# Editing a minibinder against a fimbrial usher protein

The target was a fimbrial outer membrane usher protein from Enterobacteriaceae, possibly a single domain of it. Its binding site consisted mostly of strands and loops, with hydrophobic side chains lying among charged ones.

Target sequence: MVGHENGITLSQPLGDTNVLIKAPGAGGVRIENQTGILTDWRGYAVMPYATVYRYNRIALDTNTMGNSIDVEKNISSVVPTQGALVRANFDTRIGVRALITVTQGGKPVPFGSLVRENSTGITSMVGDDGQVYLSGAPLSGELLVQWGDGANSRCIAHYVLPKQSLQQAVTVISAVCTHPGS

Starting binder, 74 residues: DDRRERRRRRRRRRRRREKIERLVQILLVLRKMRKKLRRRNSDNGDGDDDYSIRLKFVDQQLQFIERKILKDLE

Computed backbone of the complex, before any changes:
């Protein structure tokens, strides 16, 4: 068992040098090339028997990730010292992969606009035809879309995703963006 | 029986193919964004770091989606 800042993680018997794998929210994910090592329900695992003073490649098996789990990099490298418990951190996004077409006054919002989802802080960018890709989106949310510093260069889009979206690889919807405080 | 198991394998393959097709939709959107950002970066080559940062963001998203599609094809 390993105690850490986010609780206690059950593990195989520890070695002299160990790696704490931190993939918040990514539960049940297999560690590549490590038999019997799965992240717990919070997304934590311990890999025993790390090689000291060398790069140890730690890889999440993306085939074991559910549709609602997304990670920017599935590989992390660590160089532990003798007797260390070293952290391998993975930036996870838990939620829906959403492709949202955002329009204002019937026209797509400008290409290159910055997008921020208010509740999660997820950021993205507007592509062609008002298309915004979000990874880790909540089932409902508020997008601040901004292409300049002035009040006339931003808008807010509210969206709601079907409940089934968490079980789908990608959800495609449209949202209408309006000026804040009009 | 063997027929039941063959039907389960066919259903799993179809669901996997449909999943890959949806991920390819995202891939095409991101690739189009990258192409347009590269064109704009070339046109504004006088030290406009905003396009460079945006390209890095899009490239990171592309690497994840491409890797996920390749993994699912195996």
């Amino acid at each position: 068992m390993v105690g850490h800042e986010n609780g206690i993680t059950l593990s195989q018997p520890l070695g002299d040098t160990n790696v704490l794998i931190k993939a918040p929210g990514a539960g049940g994910v297999r560690i590549e090339n490590q038999t019997g090592i799965l992240t717990d329900w919070r997304g934590y695992a311990v890999m025993p028997y790390a090689t000291v003073y060398r790069y140890n490649r730690i890889a999440l098996d993306t085939n074991t990730m559910g549709n609602s789990i997304d990670v920017e990099k599935n590989i992390s490298s660590v160089v532990p010292t003798q007797g260390a418990l070293v952290r391998a951190n993975f930036d996870t996004r838990i939620g829906v992969r959403a492709l949202i077409t955002v329009t204002q006054g019937g026209k797509p919002v400008p290409f290159g606009s910055l997008v921020r989802e208010n509740s999660t802080g997820i950021t993205s960018m507007v592509g062609d035809d008002g298309q915004v890709y979000l990874s880790g989106a909540p089932l409902s949310g508020e997008l601040l879309v901004q292409w300049g510093d002035g009040a006339n260069s931003r808008c807010i889009a509210h969206y709601v995703l079907p409940k089934q979206s968490l079980q789908q690889a990608v959800t495609v919807i449209s949202a209408v963006c309006t000026h804040p405080g009009s | 029986d063997d027929r039941r198991e063959r039907r389960r394998r066919r259903r799993r393959r179809r669901r996997r193919r449909e999943k890959i097709e949806r991920l390819v939709q995202i891939l095409l959107v991101l690739r189009k964004m990258r192409k347009k950002l590269r064109r704009r970066n070339s046109d504004n080559g006088d030290g406009d770091d905003d396009y460079s940062i945006r390209l890095k963001f899009v490239d990171q998203q592309l690497q994840f989606i491409e890797r996920k599609i390749l993994k699912d094809l195996e």

None of these binders was made or assayed, so all structures and binding effects are predictions.

At the start, binder helix 1 set Ile26 against target Leu99, Tyr133 and Val170, while binder Lys36, Leu37 and Arg40 gathered around target Phe111. In helix 2, binder Arg54, Phe57 and Phe64 reached target Met125, Ser124 and Asp70, respectively. Each design was built from, and compared with, the best binder so far, called the incumbent. All edits were to the binder.

## p.Gln61Glu

Binder Gln61, in helix 2, only grazed target Tyr133. With glutamate there, predicted binding was much stronger, and this design became the incumbent. Glu61 formed a salt bridge with target Arg93. Glutamate is close to glutamine in size, so the gain probably came from placing a negative charge near that arginine.

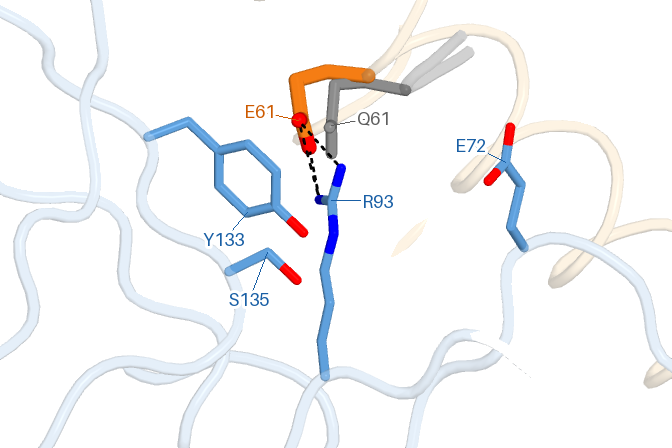
The p.Gln61Glu edit, with the old side chain in gray, the new one in orange, and target Glu72, Arg93, Tyr133 and Ser135 in blue. Each close-up shows one of several predicted models, with close polar atoms joined by dashes; the description keeps to bonds found in a majority of the models.

## p.Leu30Phe

In helix 1, binder Leu30 rested against target Tyr133. Phenylalanine was predicted to be tolerated, without clear gain, and the incumbent stayed. Phe30 met the same tyrosine, suggesting that either hydrophobic side chain could cover it.

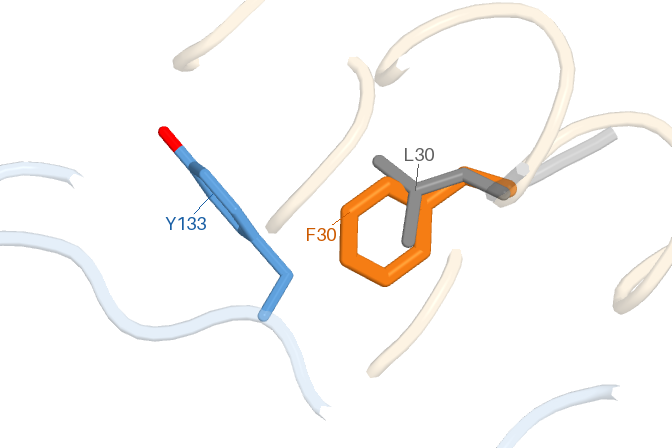
The p.Leu30Phe edit beside target Tyr133.

## p.Val29Gln, p.Ile65Asp and p.Arg67Val

Binder Val29 in helix 1 touched target Leu99. In helix 2, Ile65 brushed target Arg97 and Tyr133, and Arg67 hydrogen-bonded to the backbone of target Glu72. The design came out far behind in the prediction and was dropped.

The binder shifted on the site. Its Gln29 hydrogen-bonded to the backbone of target Asp128, Asp65 paired with target Arg93 and touched Tyr133, and Val67 had no lasting partner. Binder Ile26 and Leu30 lost their contacts with target Leu99 and Tyr133, respectively. Lost hydrophobic packing may have outweighed the new polar bonds, but no single edit could be blamed.

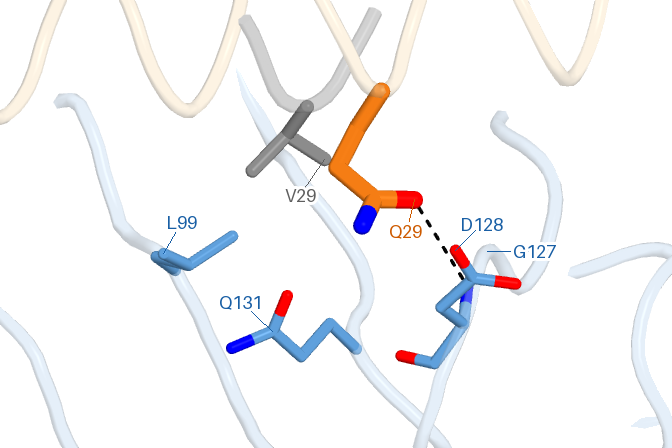
The p.Val29Gln edit with target Leu99, Gly127, Asp128 and Gln131.

## p.Lys19Glu

Binder Lys19, in helix 1, hydrogen-bonded to target Asn67 and lay against Ala169. Reversing its charge left predicted binding about the same, so the incumbent stood. Glu19 lost the hydrogen bond but still touched target Ala169, which suggested that neither that bond nor the sign of the charge mattered much.

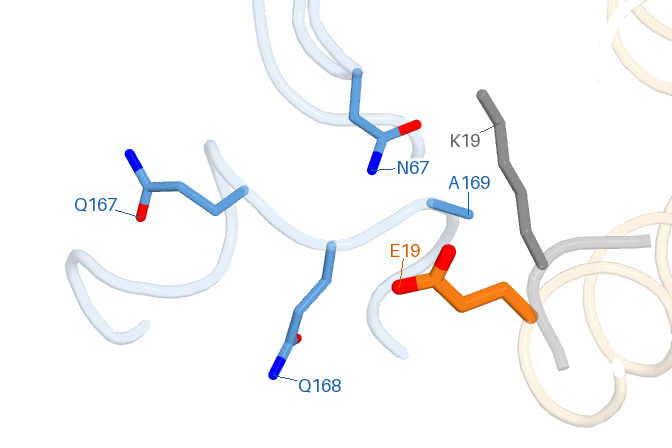
The p.Lys19Glu edit near target Asn67, Gln167, Gln168 and Ala169.

## p.Lys19Glu, p.Val29Phe and p.Leu30Phe

Along binder helix 1, Lys19 contacted target Asn67 and Ala169, Val29 met target Leu99, and Leu30 met target Tyr133. Together the edits were predicted to be advantageous, and all three joined Glu61 in the new incumbent.

Binder Glu19 and Phe30 stayed on target Ala169 and Tyr133, while Phe29 lay against target Gly127 and Gln131. Glycine has no side chain and can leave room for a ring to rest on a strand. Since the other edits had been neutral singly, Phe29 was a plausible source of the gain, but it was never tried alone and the effect could have been joint.

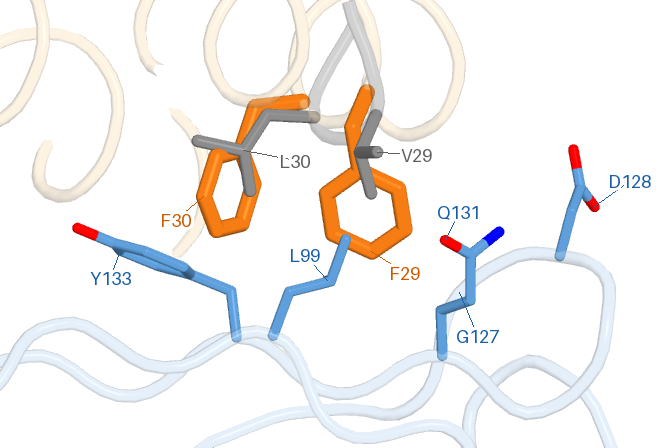
The p.Val29Phe and p.Leu30Phe edits with target Leu99, Gly127, Asp128, Gln131 and Tyr133.

## p.Arg9Ala, p.Arg22Thr and p.Phe64Leu

In helix 1, binder Arg9 had no persistent contact and Arg22 leaned on target Val170. In helix 2, Phe64 spread across target Asp70, Val71, Glu72, Asp91 and Arg93. This design was expected to be a weaker binder and was not kept.

Binder Ala9 stayed free and Thr22 still met target Val170, but Leu64 retained only target Glu72. Binder Leu23 also came away from target Ala169 and Val170. Either the missing ring or the looser helix 1 packing could have contributed.

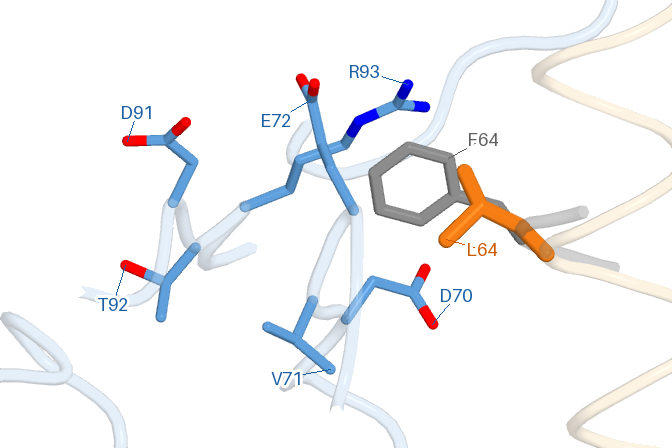
The p.Phe64Leu edit among target Asp70, Val71, Glu72, Asp91 and Arg93.

## p.Lys32Arg, p.Arg54His and p.Lys68Arg

Binder Lys32 in helix 1 skimmed target Asp128. In helix 2, Arg54 hydrogen-bonded to the backbone of target Gly112 and touched Met125, while binder Lys68 hydrogen-bonded to target Asn67 and lay against the like-charged Arg97. The design came out level in the prediction and was not adopted.

Binder Arg32 found no stable partner, and His54 kept only target Met125. Binder Arg68 still bonded to target Asn67 and added a salt bridge to Asp70, though it remained near Arg97. Gains and losses may have cancelled, or each may have been small.

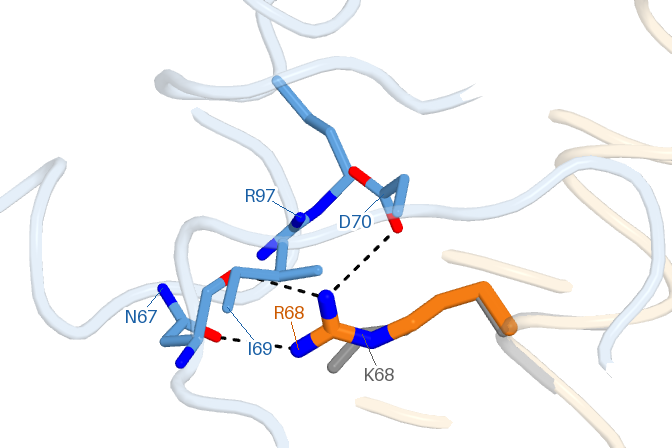
The p.Lys68Arg edit with target Asn67, Ile69, Asp70 and Arg97.

## p.Lys36His

Binder Lys36, in helix 1, lay on target Phe111 and formed a salt bridge with Asp128. Histidine was predicted to be tolerated, and the incumbent was unchanged. His36 kept the ring contact without the salt bridge, so that charge pair apparently added little.

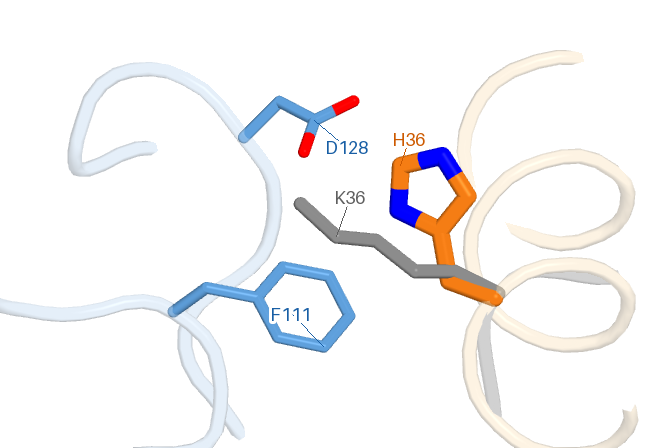
The p.Lys36His edit beside target Phe111 and Asp128.

## p.Lys32Arg, p.Met33Glu and p.Lys36His

In helix 1, binder Lys32 lightly touched target Asp128, Met33 sat against target Phe111 and Met125, and Lys36 engaged target Phe111 and Asp128. The combination was predicted to be severely damaging and was discarded.

No reliable bound arrangement emerged, so new contacts could not be read. His36 had been tolerated alone and Arg32 in another combination, making Glu33 the main suspect, as a charge is costly to bury against hydrophobic groups. That edit was not isolated, however.

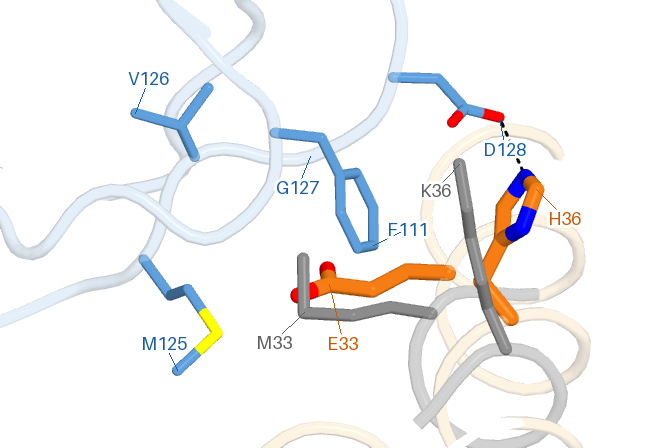
The p.Lys36His and p.Met33Glu edits with target Phe111, Met125, Val126, Gly127 and Asp128.

## p.Arg22Thr

Binder Arg22, the helix 1 residue resting on target Val170, was now changed alone. Predicted binding was much weaker, and arginine was retained.

Thr22 touched target Ala169 and Val170, but binder Leu23 lost both, and binder Gln63 lost target Glu72. The short, branched threonine, a poorer helix former, may have disturbed how its neighbor sat. The same losses had appeared when this edit came with p.Arg9Ala and p.Phe64Leu, and the contacts did not clearly explain why that design suffered less.

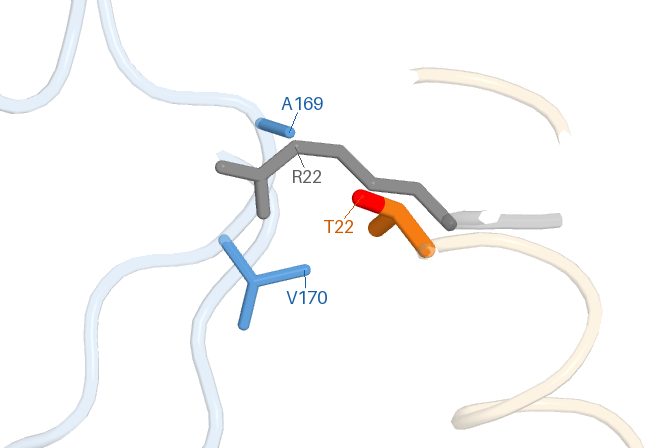
The p.Arg22Thr edit near target Ala169 and Val170, with the old binder superimposed on the new pose.

## p.Lys32Arg

Binder Lys32 made only glancing contact from helix 1 to target Asp128. Arginine left predicted binding essentially unchanged and was not carried forward. It reached the aspartate just as faintly, consistent with a peripheral position.

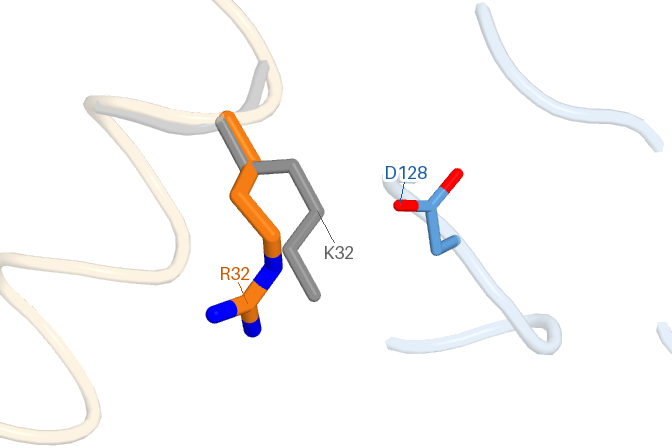
The p.Lys32Arg edit beside target Asp128.

## p.Ile26Ala

Binder Ile26, in helix 1, nestled among target Leu99, Tyr133 and Val170. Trimming it to alanine was predicted to weaken binding, and the incumbent held. Ala26 reached only target Val170, and the binder shifted. A methyl group was probably too small to fill this hydrophobic patch.

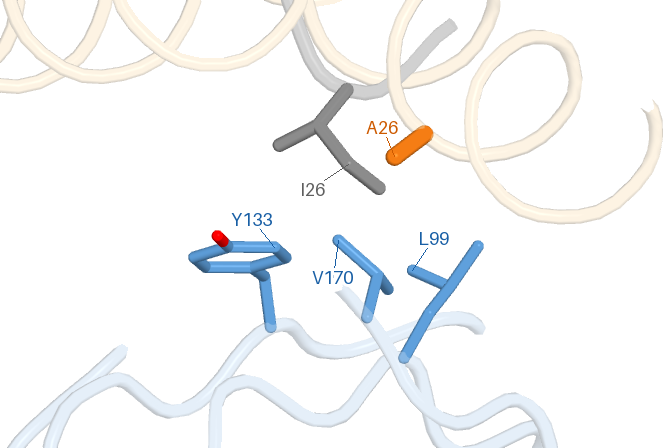
The p.Ile26Ala edit among target Leu99, Tyr133 and Val170.

## p.Arg10Ala

Binder Arg10, early in helix 1, made no sustained contact with the target. The alanine design was level in the prediction and was not taken up. Ala10 likewise had no partner, as expected for a position outside the interface.

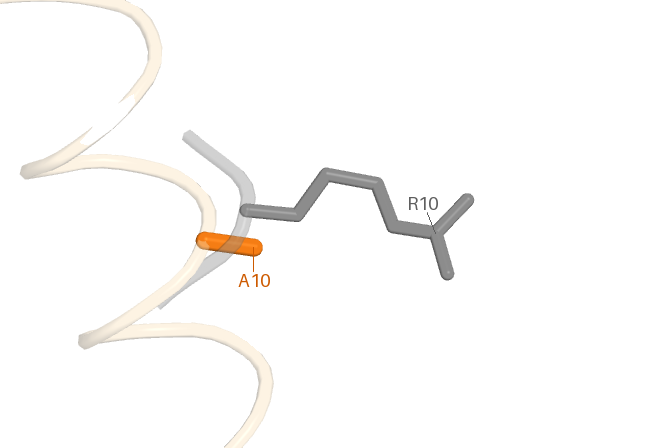
The p.Arg10Ala edit, with no target residue near enough to draw.

## p.Leu23His

Binder Leu23, in helix 1, covered target Ala169 and Val170. With histidine, the design was expected to be a far weaker binder and was set aside.

His23 left both residues and only brushed target Arg97. Binder helix 2 also lost contacts with target Val71, Glu72 and Asp91. The polar ring probably suited this nonpolar stretch of loop poorly, with effects that spread across the interface.

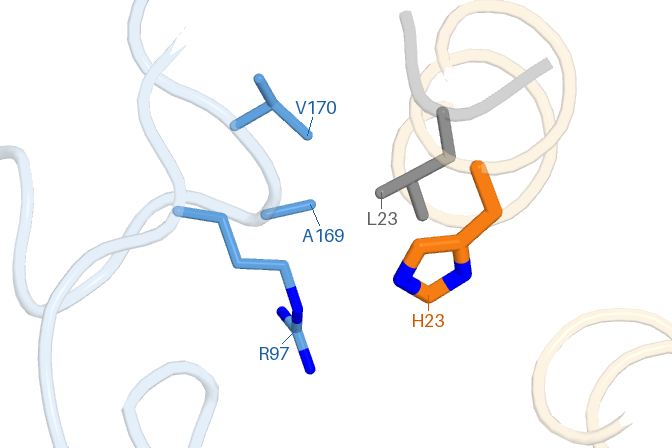
The p.Leu23His edit with target Arg97, Ala169 and Val170.

## p.Glu19Ser, p.Lys36Tyr and p.Lys71Tyr

In helix 1, binder Glu19 touched target Ala169, and Lys36 engaged target Phe111 and Asp128. Late in helix 2, Lys71 lay against target Thr62 and Met65 and hydrogen-bonded to the backbone of Met65 and Gly66. The design came out behind in the prediction, leaving the incumbent in place.

Binder Ser19 scarcely reached target Ala169, Tyr36 kept only target Phe111, and Tyr71 met target Thr62 and Asn74 without the backbone bonds. Positions 19 and 36 had tolerated other changes, so those lost bonds were a plausible cause, although the edits were not separated.

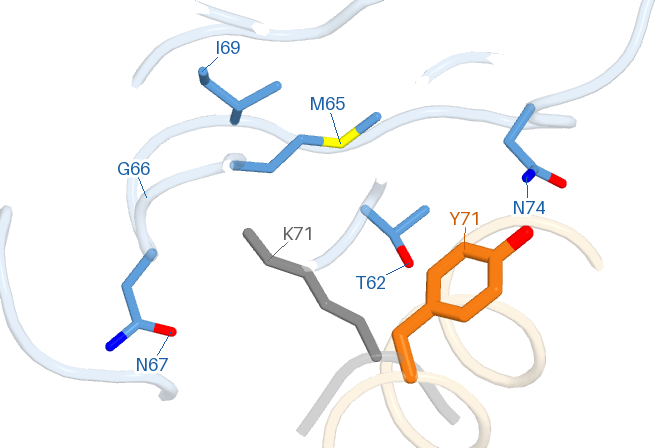
The p.Lys71Tyr edit with target Thr62, Met65, Gly66 and Asn74.

## p.Gln60Asn

Binder Gln60, in helix 2, lay just within reach of target Glu72, Asp91 and Arg93. The shorter amide was predicted to be tolerated but did not displace the incumbent. Asn60 still grazed target Glu72 and Arg93, and such faint contacts probably left little to lose.

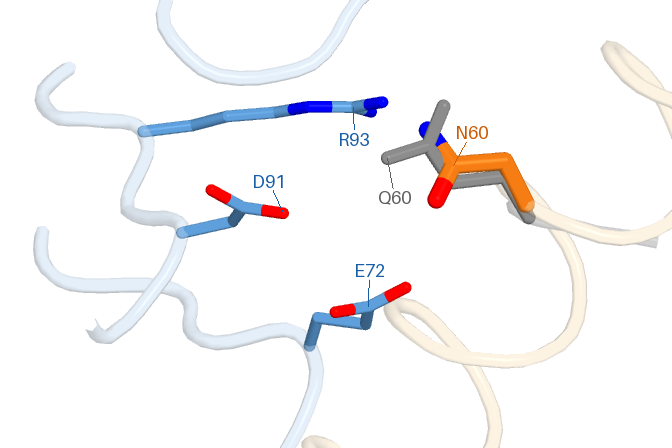
The p.Gln60Asn edit near target Glu72, Asp91 and Arg93.

## p.Glu61Phe

Binder Glu61 linked helix 2 to target Arg93 through a salt bridge. Phenylalanine was predicted to weaken binding greatly and was rejected. The design could not be placed on the target with confidence, so its contacts were unknown. Glutamate had now outperformed both glutamine and phenylalanine, pointing to its charge, though the ring's bulk may also have hurt.

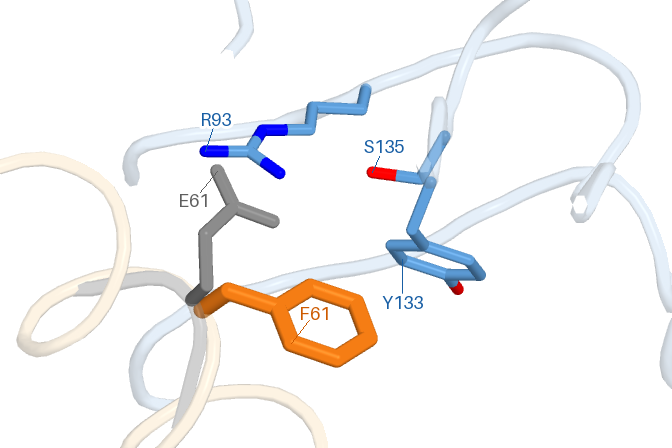
The p.Glu61Phe variant overlaid on the earlier design's pose, with target Arg93, Tyr133 and Ser135.

## The final design and what the predictions favored

The best design carried p.Lys19Glu, p.Val29Phe, p.Leu30Phe and p.Gln61Glu. Its predicted binding was much stronger than the starting binder's, and its interface was modelled with confidence.

Final binder: DDRRERRRRRRRRRRRREEIERLVQILLFFRKMRKKLRRRNSDNGDGDDDYSIRLKFVDQELQFIERKILKDLE

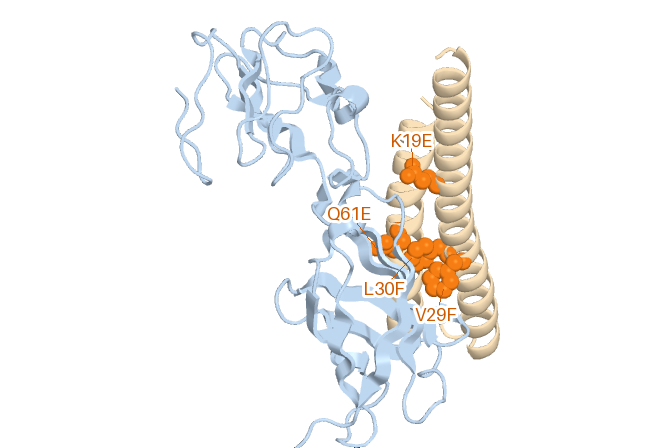
The whole final complex, with the target in pale blue, the binder in pale orange and the side chains changed from the start as orange spheres.

On binder helix 1, the predictions favored a substantial hydrophobic face: Leu23 on target Ala169 and Val170, and Ile26 among target Leu99, Tyr133 and Val170. Beside them, the long Arg22 was preferred to threonine. Combined edits gave less direct support for a ring at binder position 29, over target Gly127 and Gln131, and a nonpolar residue at 33, against target Phe111 and Met125. Either leucine or phenylalanine served at binder position 30.

On helix 2, the clearest preference was for an acidic residue at 61, opposite target Arg93. Binder Phe64, with its broad ring, and Lys71, with its bonds to the target backbone, also appeared worth keeping, though neither was changed alone.

Binder positions 10, 19, 32, 36 and 60 each accepted a single substitution with little predicted effect. The changes to avoid were shrinking the hydrophobic face or making it polar, placing threonine at 22, and removing the charge at 61. An added salt bridge did not reliably improve the prediction, particularly when hydrophobic packing was lost in the same design.